# Reading a minibinder's interface with an acetolactate synthase regulatory subunit

The binder covers a surface where a loop, a helix and neighbouring strands meet on the regulatory subunit of Sphingomonas acetolactate synthase. It is a 92-residue helical minibinder.

Target sequence: MTARLDVDFTPAEGAMLRILGLIERRGYRIRELILAERPAHTSSLSILIEAHDAGRQPDTVARQLGNLFDVSSVTLSPSQQSACP

Starting binder: QALRSISEDELKELSARLAELGKGTKDAELEAFSKRLLENATRIRNPSALEIAVDKEIEYAEKKYPSEEFKKYAKKMREIFDDVIEAIAKNQ

Here is the predicted structure of the unmutated complex.
């Protein structure tokens, strides 16, 4: 299973490591990471995650990321790269 | 651009080098930063993600701790991460 997390956060010491560390601690592998800096002292991470099994739902980790002090927004996108009709 | 994941042995080597580097400091703030970086960065198995995160963490810390000791430490940390990333790239 793969999914994409788009995380808006305040760039501060430890913020990226706390975000990435939480994802890894929940058993996900980070496949891709894109960092973009935004106006108003905000940064955005786009993270492609992979789970070991198909039964694991990333909704929980997305909610946990939203609870982090530095995080203002989390958007979870399914990695359905092809839409089935 | 996707490099292979960092192996358990490579993470262990990285951890050992970072821990040894941290032993050389008497600055409590630098020691705390070193421990936090070691604990969190060695969980990241994607080399590109690790490189981006470590570079930004050092950048933030250099602004917060503008000392010559921290600059020397930061340079050595970057060299350690660069060595690991380069070795991964060479081994495909």
């Amino acid at each position: 299973m793969t999914a994409r997390l788009d995380v808006d956060f305040t760039p501060a010491e430890g913020a990226m490591l706390r975000i990435l560390g939480l994802i890894e601690r929940r058993g996900y592998r980070i496949r891709e990471l894109i960092l973009a800096e935004r106006p108003a002292h905000t940064s955005s991470l786009s993270i492609l995650i992979e789970a070991h099994d198909a039964g694991r739902q990333p909704d929980t980790v997305a909610r946990q990321l939203g609870n982090l002090f530095d995080v203002s927004s989390v958007t979870l996108s399914p990695s359905q790269q092809s839409a089935c009709p | 651009q996707a490099l292979r994941s960092i192996s358990e042995d490579e993470l262990k080597e990285l951890s050992a080098r970072l821990a040894e580097l941290g032993k050389g400091t008497k600055d409590a703030e630098l020691e705390a930063f070193s421990k936090r970086l070691l604990e969190n960065a060695t969980r990241i198995r994607n080399p590109s993600a690790l490189e981006i995160a470590v570079d930004k963490e050092i950048e933030y810390a250099e602004k917060k701790y503008p000392s010559e000791e921290f600059k020397k430490y930061a340079k050595k940390m970057r060299e350690i991460f660069d060595d690991v990333i380069e070795a991964i790239a060479k081994n495909q």

The structures and binding effects here, however plausible, are computed rather than measured. All replacements are in the binder, and each design is compared with the working design, the best so far.

## Design 1

Does R43Q improve affinity for the target?

Prediction: Yes, modelled affinity improves. In binder helix 2, R43 sits near the target's R25, another positive charge. Neutral glutamine hydrogen-bonds to R25 instead, probably turning repulsion into attraction. R43Q enters the working design.

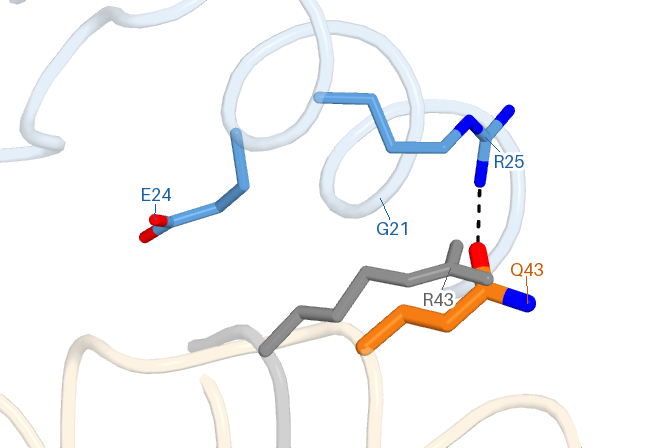
R43Q near target G21, E24 and R25, with the old side chain gray, the new one orange and target residues blue. Here and below, any dashes link polar atoms that lie close in one sampled model; some don't hold up in repeat predictions, and the text doesn't count them.

## Design 2

Could N40M boost binding?

Prediction: No, it likely reduces binding. Methionine rests on target L17, as asparagine does, but binder I44 and A53 lose L17, and F33 loses target E13. The longer side chain may disturb its neighbours' fit. N40 stays.

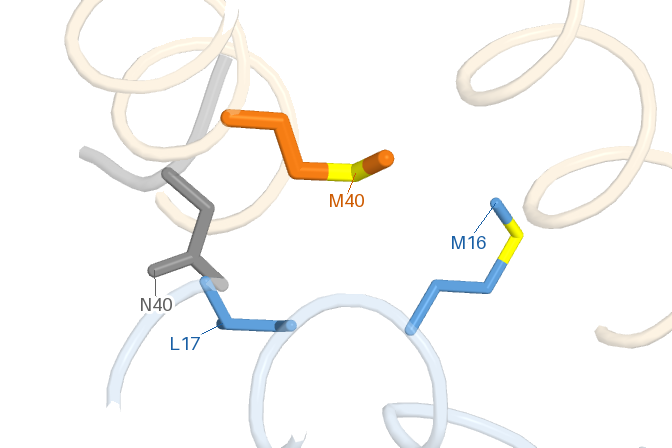
N40M near target M16 and L17, with the old binder laid onto the new pose.

## Design 3

After R36M, N46S and K56F, does the binder attach better?

Prediction: Yes, it is expected to attach better. M36 trades a salt bridge with target E13 for packing on G14 and L17. S46, in a loop, still holds target I30 but loses a backbone hydrogen bond to E24. In helix 3, F56 gives up a salt bridge with target E37, keeps M16 and L35, and adds F9 and P11. A ring plausibly suits this hydrophobic patch, though the credit cannot be divided. All three are kept.

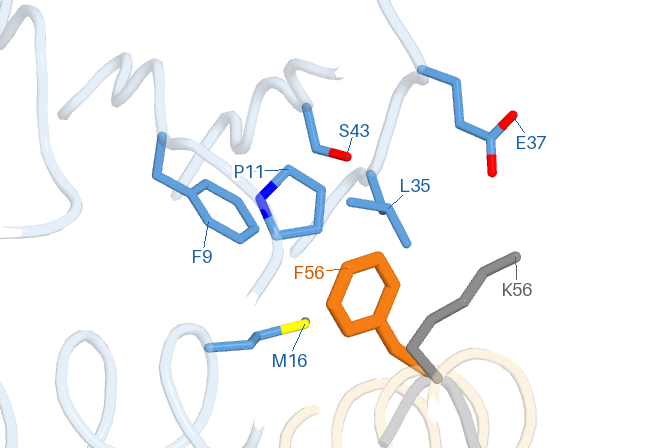
K56F among target F9, P11, M16, L35, E37 and S43.

## Design 4

Does binding survive R45V, A49Q and F56S intact?

Prediction: No, modelled binding weakens sharply, with no reliable placement on the target. In the working design, R45 lies against target E24, A49 against I30 and L33, and F56 on the hydrophobic patch. Serine probably cannot cover that patch, but any of the three could contribute. None is kept.

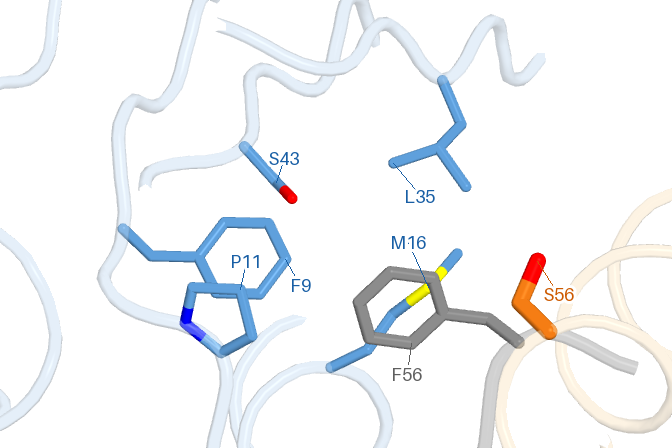
F56S laid onto the earlier pose, near target F9, P11, M16, L35 and S43.

## Design 5

How would A49S, F56V and Y60F change engagement with the target?

Prediction: They greatly weaken computed engagement. S49 loses target L33, V56 retains only M16, and F60 keeps P11 and A12 but loses E13. Thinner packing along helix 3 is a likely cause. The working design stands.

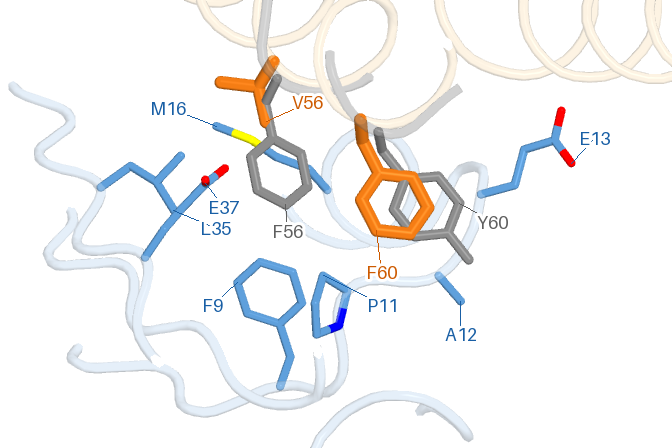
F56V and Y60F near target F9, P11, A12, E13, M16, L35 and E37.

## Design 6

Does A2P improve affinity?

Prediction: No, modelled affinity is steady. Near the binder's N-terminus, alanine only grazes target R31, and proline makes no lasting contact, so little seems at stake. It is not adopted here.

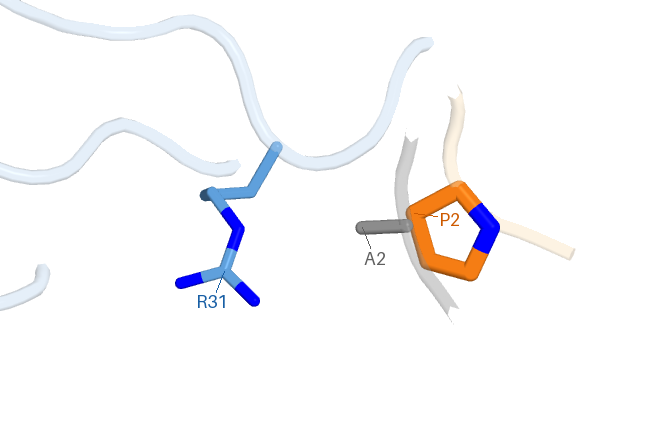
A2P near target R31.

## Design 7

Could A2P, N40G and S67T together boost binding?

Prediction: Yes, they likely boost binding. P2 brushes target R31, and position 67 stays off the interface. G40 nearly lets go of target L17, and binder M36 and A41 lose their packing on it. These contacts do not explain the gain. A2P alone changes little, which points tentatively to the other replacements or the combination. All three carry forward.

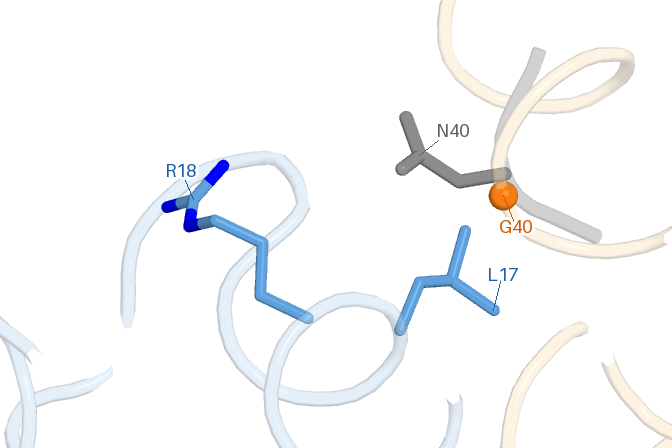
N40G near target L17 and R18.

## Design 8

After I44V, S46N and K63R, does the binder attach better?

Prediction: No, it is expected to attach far less well. The shorter V44 still meets target L20, and R63 just reaches E37. N46 keeps its hydrogen bond to the target's I30 backbone but loses its packing there. The binder backbone at 45 and 46 also releases target E24, suggesting a loosened loop. None is kept.

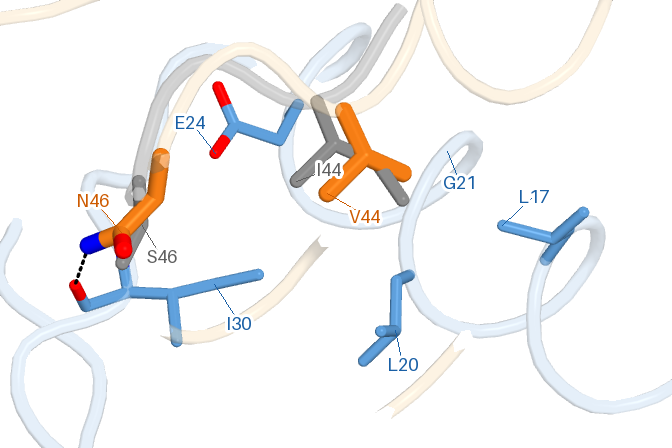
I44V and S46N near target L17, L20, G21, E24 and I30.

## Design 9

Does binding survive L3Y intact?

Prediction: No, modelled binding weakens. Leucine has no lasting target contact, whereas tyrosine lies along the target strand at R29, I30 and R31 and hydrogen-bonds to its backbone. The added contacts leave the loss unexplained. L3 stays.

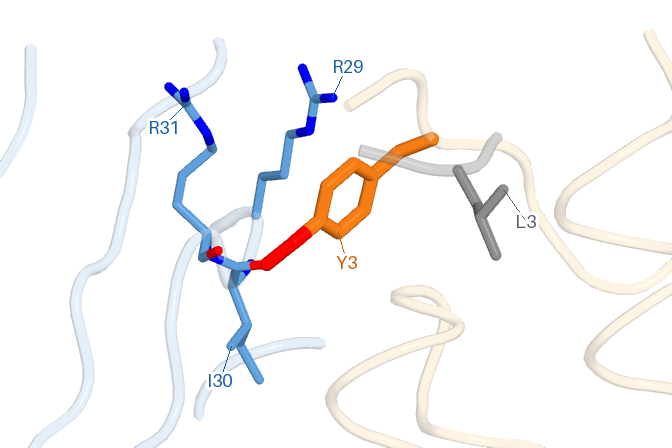
L3Y beside target R29, I30 and R31, with the old binder laid onto the new pose.

## Design 10

How would S34A, I44V and K63R change engagement?

Prediction: They weaken computed engagement. Positions 34 and 63 remain off the interface, while V44 still meets target L20. Valine may fill that space less well than isoleucine, but K63R is also shared with design 8, so neither is isolated. The working design stands.

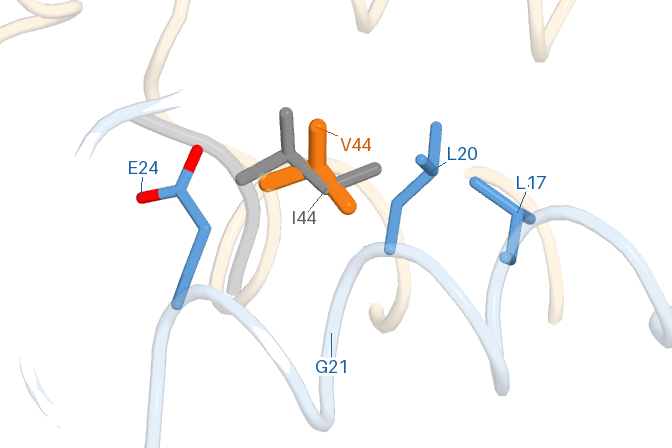
I44V near target L17, L20, G21 and E24.

## Design 11

Does S48R improve affinity?

Prediction: No, modelled affinity is about level. Neither side chain at this helix 3 position keeps contact with the target, so the added charge probably has no partner. S48 stays.

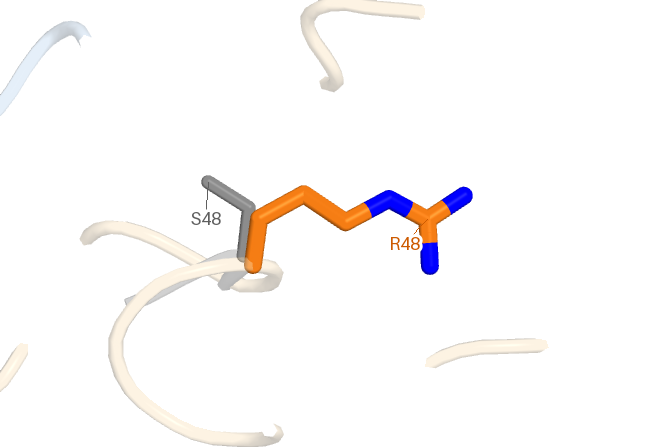
S48R, with no target residue close enough to draw.

## Design 12

Could A49K, A53L and Y60H boost binding?

Prediction: No, they likely reduce binding severely, and no dependable pose emerges. In the working design, A49 meets target I30 and L33, A53 meets M16, and Y60 covers P11 through E13. Larger side chains at the alanine sites may prop helix 3 away, though histidine could contribute. None is kept.

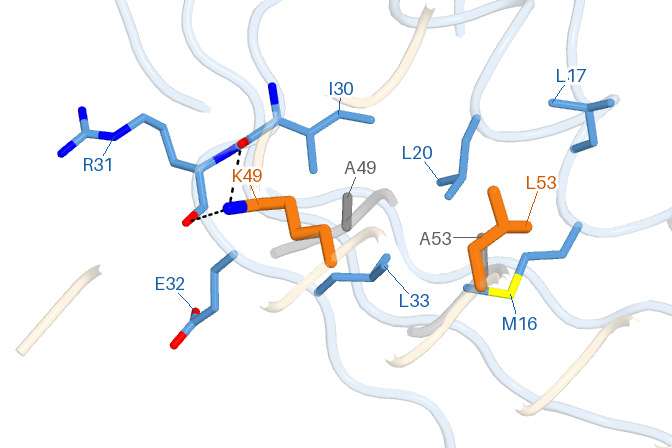
A49K and A53L near target M16, L17, L20 and I30 through L33.

## Design 13

After G40V, A41Y and I44N, does the binder attach better?

Prediction: No, it is expected to attach much less well, and its position becomes uncertain. Beforehand, G40 and A41 skim target L17, and I44 rests on L20. Added bulk may crowd L17, while polar asparagine is probably a poor partner for L20. All are discarded.

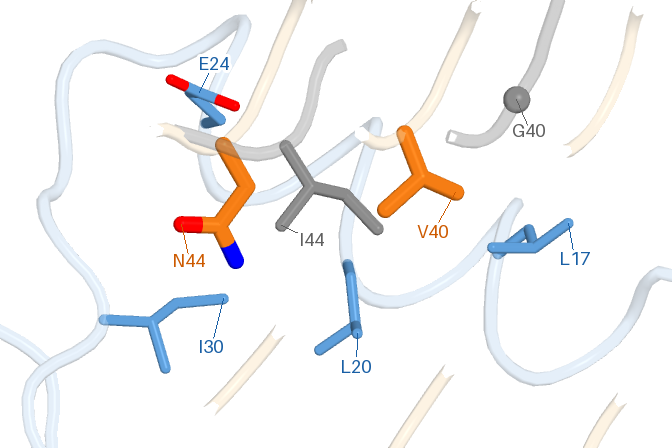
I44N and G40V near target L17, L20, E24 and I30.

## Design 14

Does binding survive I44V, A53M and E57V intact?

Prediction: No, modelled binding falls steeply, leaving no trustworthy pose. The working design's E57 hydrogen-bonds to the target backbone from G14 to L17, where a helix begins and exposed amide groups suit a carboxylate. Valine cannot make those side-chain bonds. M53 may also crowd target M16, and V44 shortens the partner of L20. None is kept.

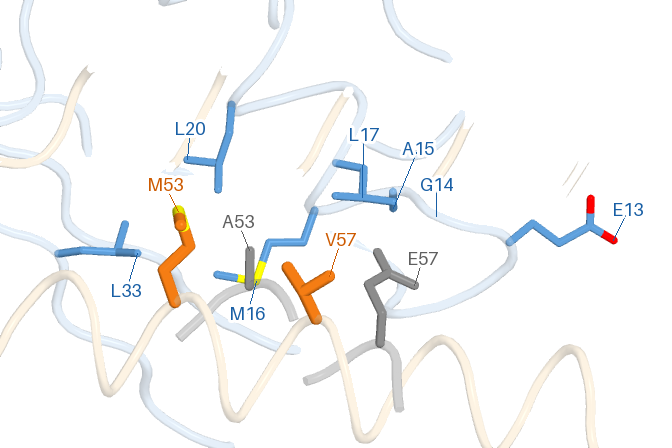
E57V and A53M near target E13 through L17, L20 and L33.

## Design 15

How would F33Y, A53Q and F56Y change engagement?

Prediction: They greatly weaken computed engagement, and the binder finds no convincing placement. Hydroxyls are added to F33, which lies on target E13, and to F56 on the hydrophobic patch, while glutamine enlarges the site facing M16. Crowding or buried polar groups could be responsible. The working design stands.

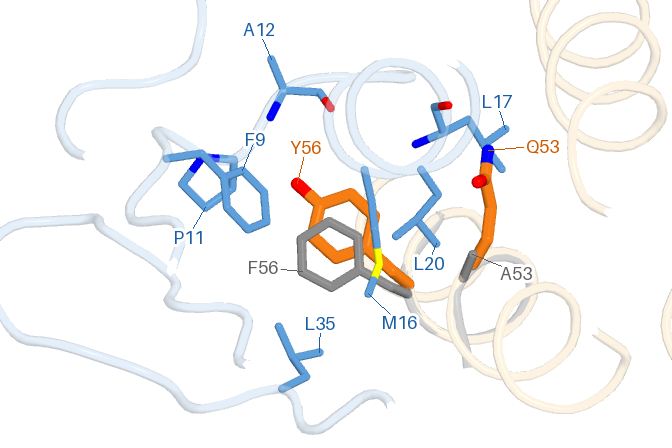
F56Y and A53Q laid onto the earlier pose, near target F9, P11, A12, M16, L17, L20 and L35.

## Design 16

Do R4V, R45K and E57D improve affinity?

Prediction: No, modelled affinity drops sharply, with no reliable pose. R4 has no lasting target contact, and R45 lies against target E24. Lysine and aspartate preserve charge, but the shorter D57 may fail to reach the target backbone. That cause is not isolated. None is kept.

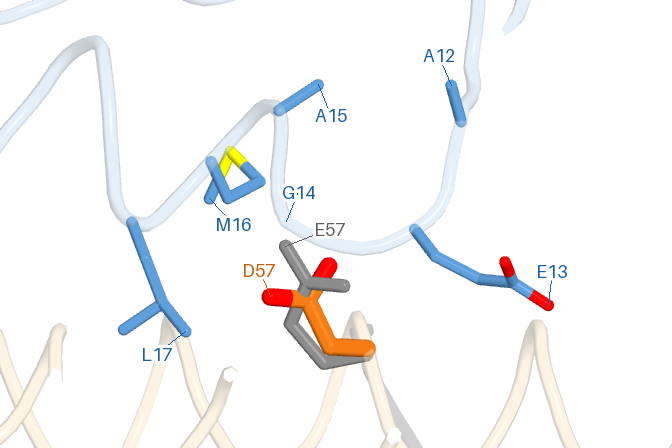
E57D near target A12 through L17.

## Design 17

Could S46N boost binding?

Prediction: No, binding likely stays level. Asparagine retains the hydrogen bond to the target's I30 backbone, while the packing on I30 and the bond to E24 are lost. These seem dispensable here, so S46N alone does not account for design 8. S46 stays.

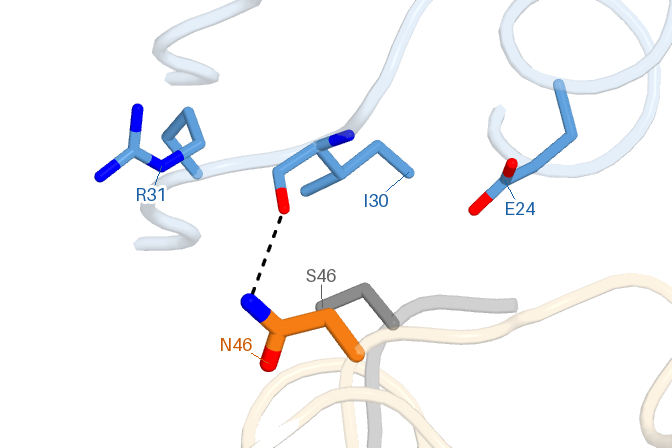
S46N near target E24, I30 and R31.

## Design 18

After Q43E, I44S and F56A, does the binder attach better?

Prediction: No, it is expected to attach far less well, without a credible pose. Glutamate could in principle pair with target R25, as Q43 does by hydrogen bonding. However, serine and alanine remove much of the hydrophobic surface facing target L20 and the patch around M16, which probably dominates. All are discarded.

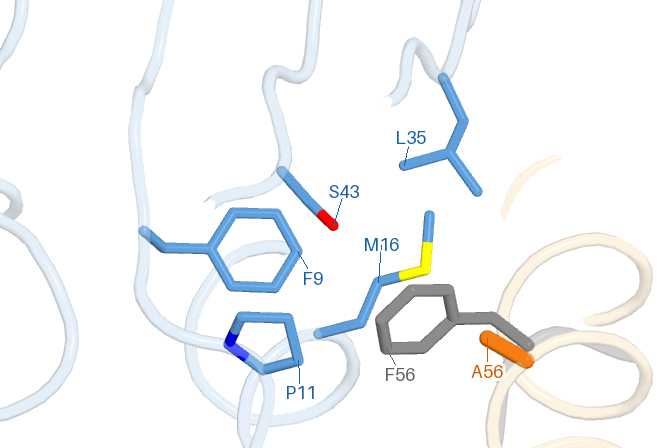
F56A laid onto the earlier pose, near target F9, P11, M16, L35 and S43.

## What the target wants

The best is design 7, carrying A2P, R36M, N40G, R43Q, N46S, K56F and S67T. It is predicted to bind far better than the start, with a confidently modelled interface.

Final binder: QPLRSISEDELKELSARLAELGKGTKDAELEAFSKMLLEGATQIRSPSALEIAVDFEIEYAEKKYPTEEFKKYAKKMREIFDDVIEAIAKNQ

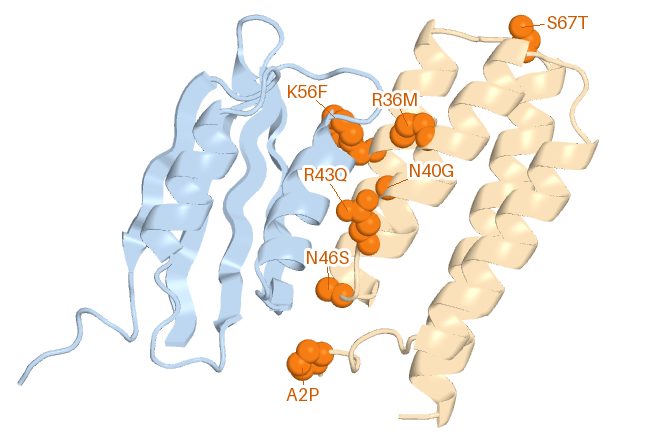
The whole final complex, target pale blue and binder pale orange, with side chains that differ from the start as orange spheres.

On binder helix 3, the predictions favor phenylalanine at 56 for target F9, P11, M16 and L35, and glutamate at 57 for the backbone of G14 through L17. Small alanines at 49 and 53 fit against target I30, L33 and M16, while binder I52 meets L33 and Y60 covers P11 through E13.

On helix 2 and the following loop, they favor neutral, polar glutamine at 43 opposite target R25, isoleucine at 44 on L20, and little bulk at 40. Binder F33 and M36 cover target E13, and R45 lies against E24. Either serine or asparagine at 46 can bond to the target's I30 backbone.

The predictions argue against a positive charge facing target R25, tyrosine at binder position 3, bulk at 40, 49 or 53, and shrinking 44, 56 or 57. Most of these preferences come from combined replacements, so they are less certain than those tested singly.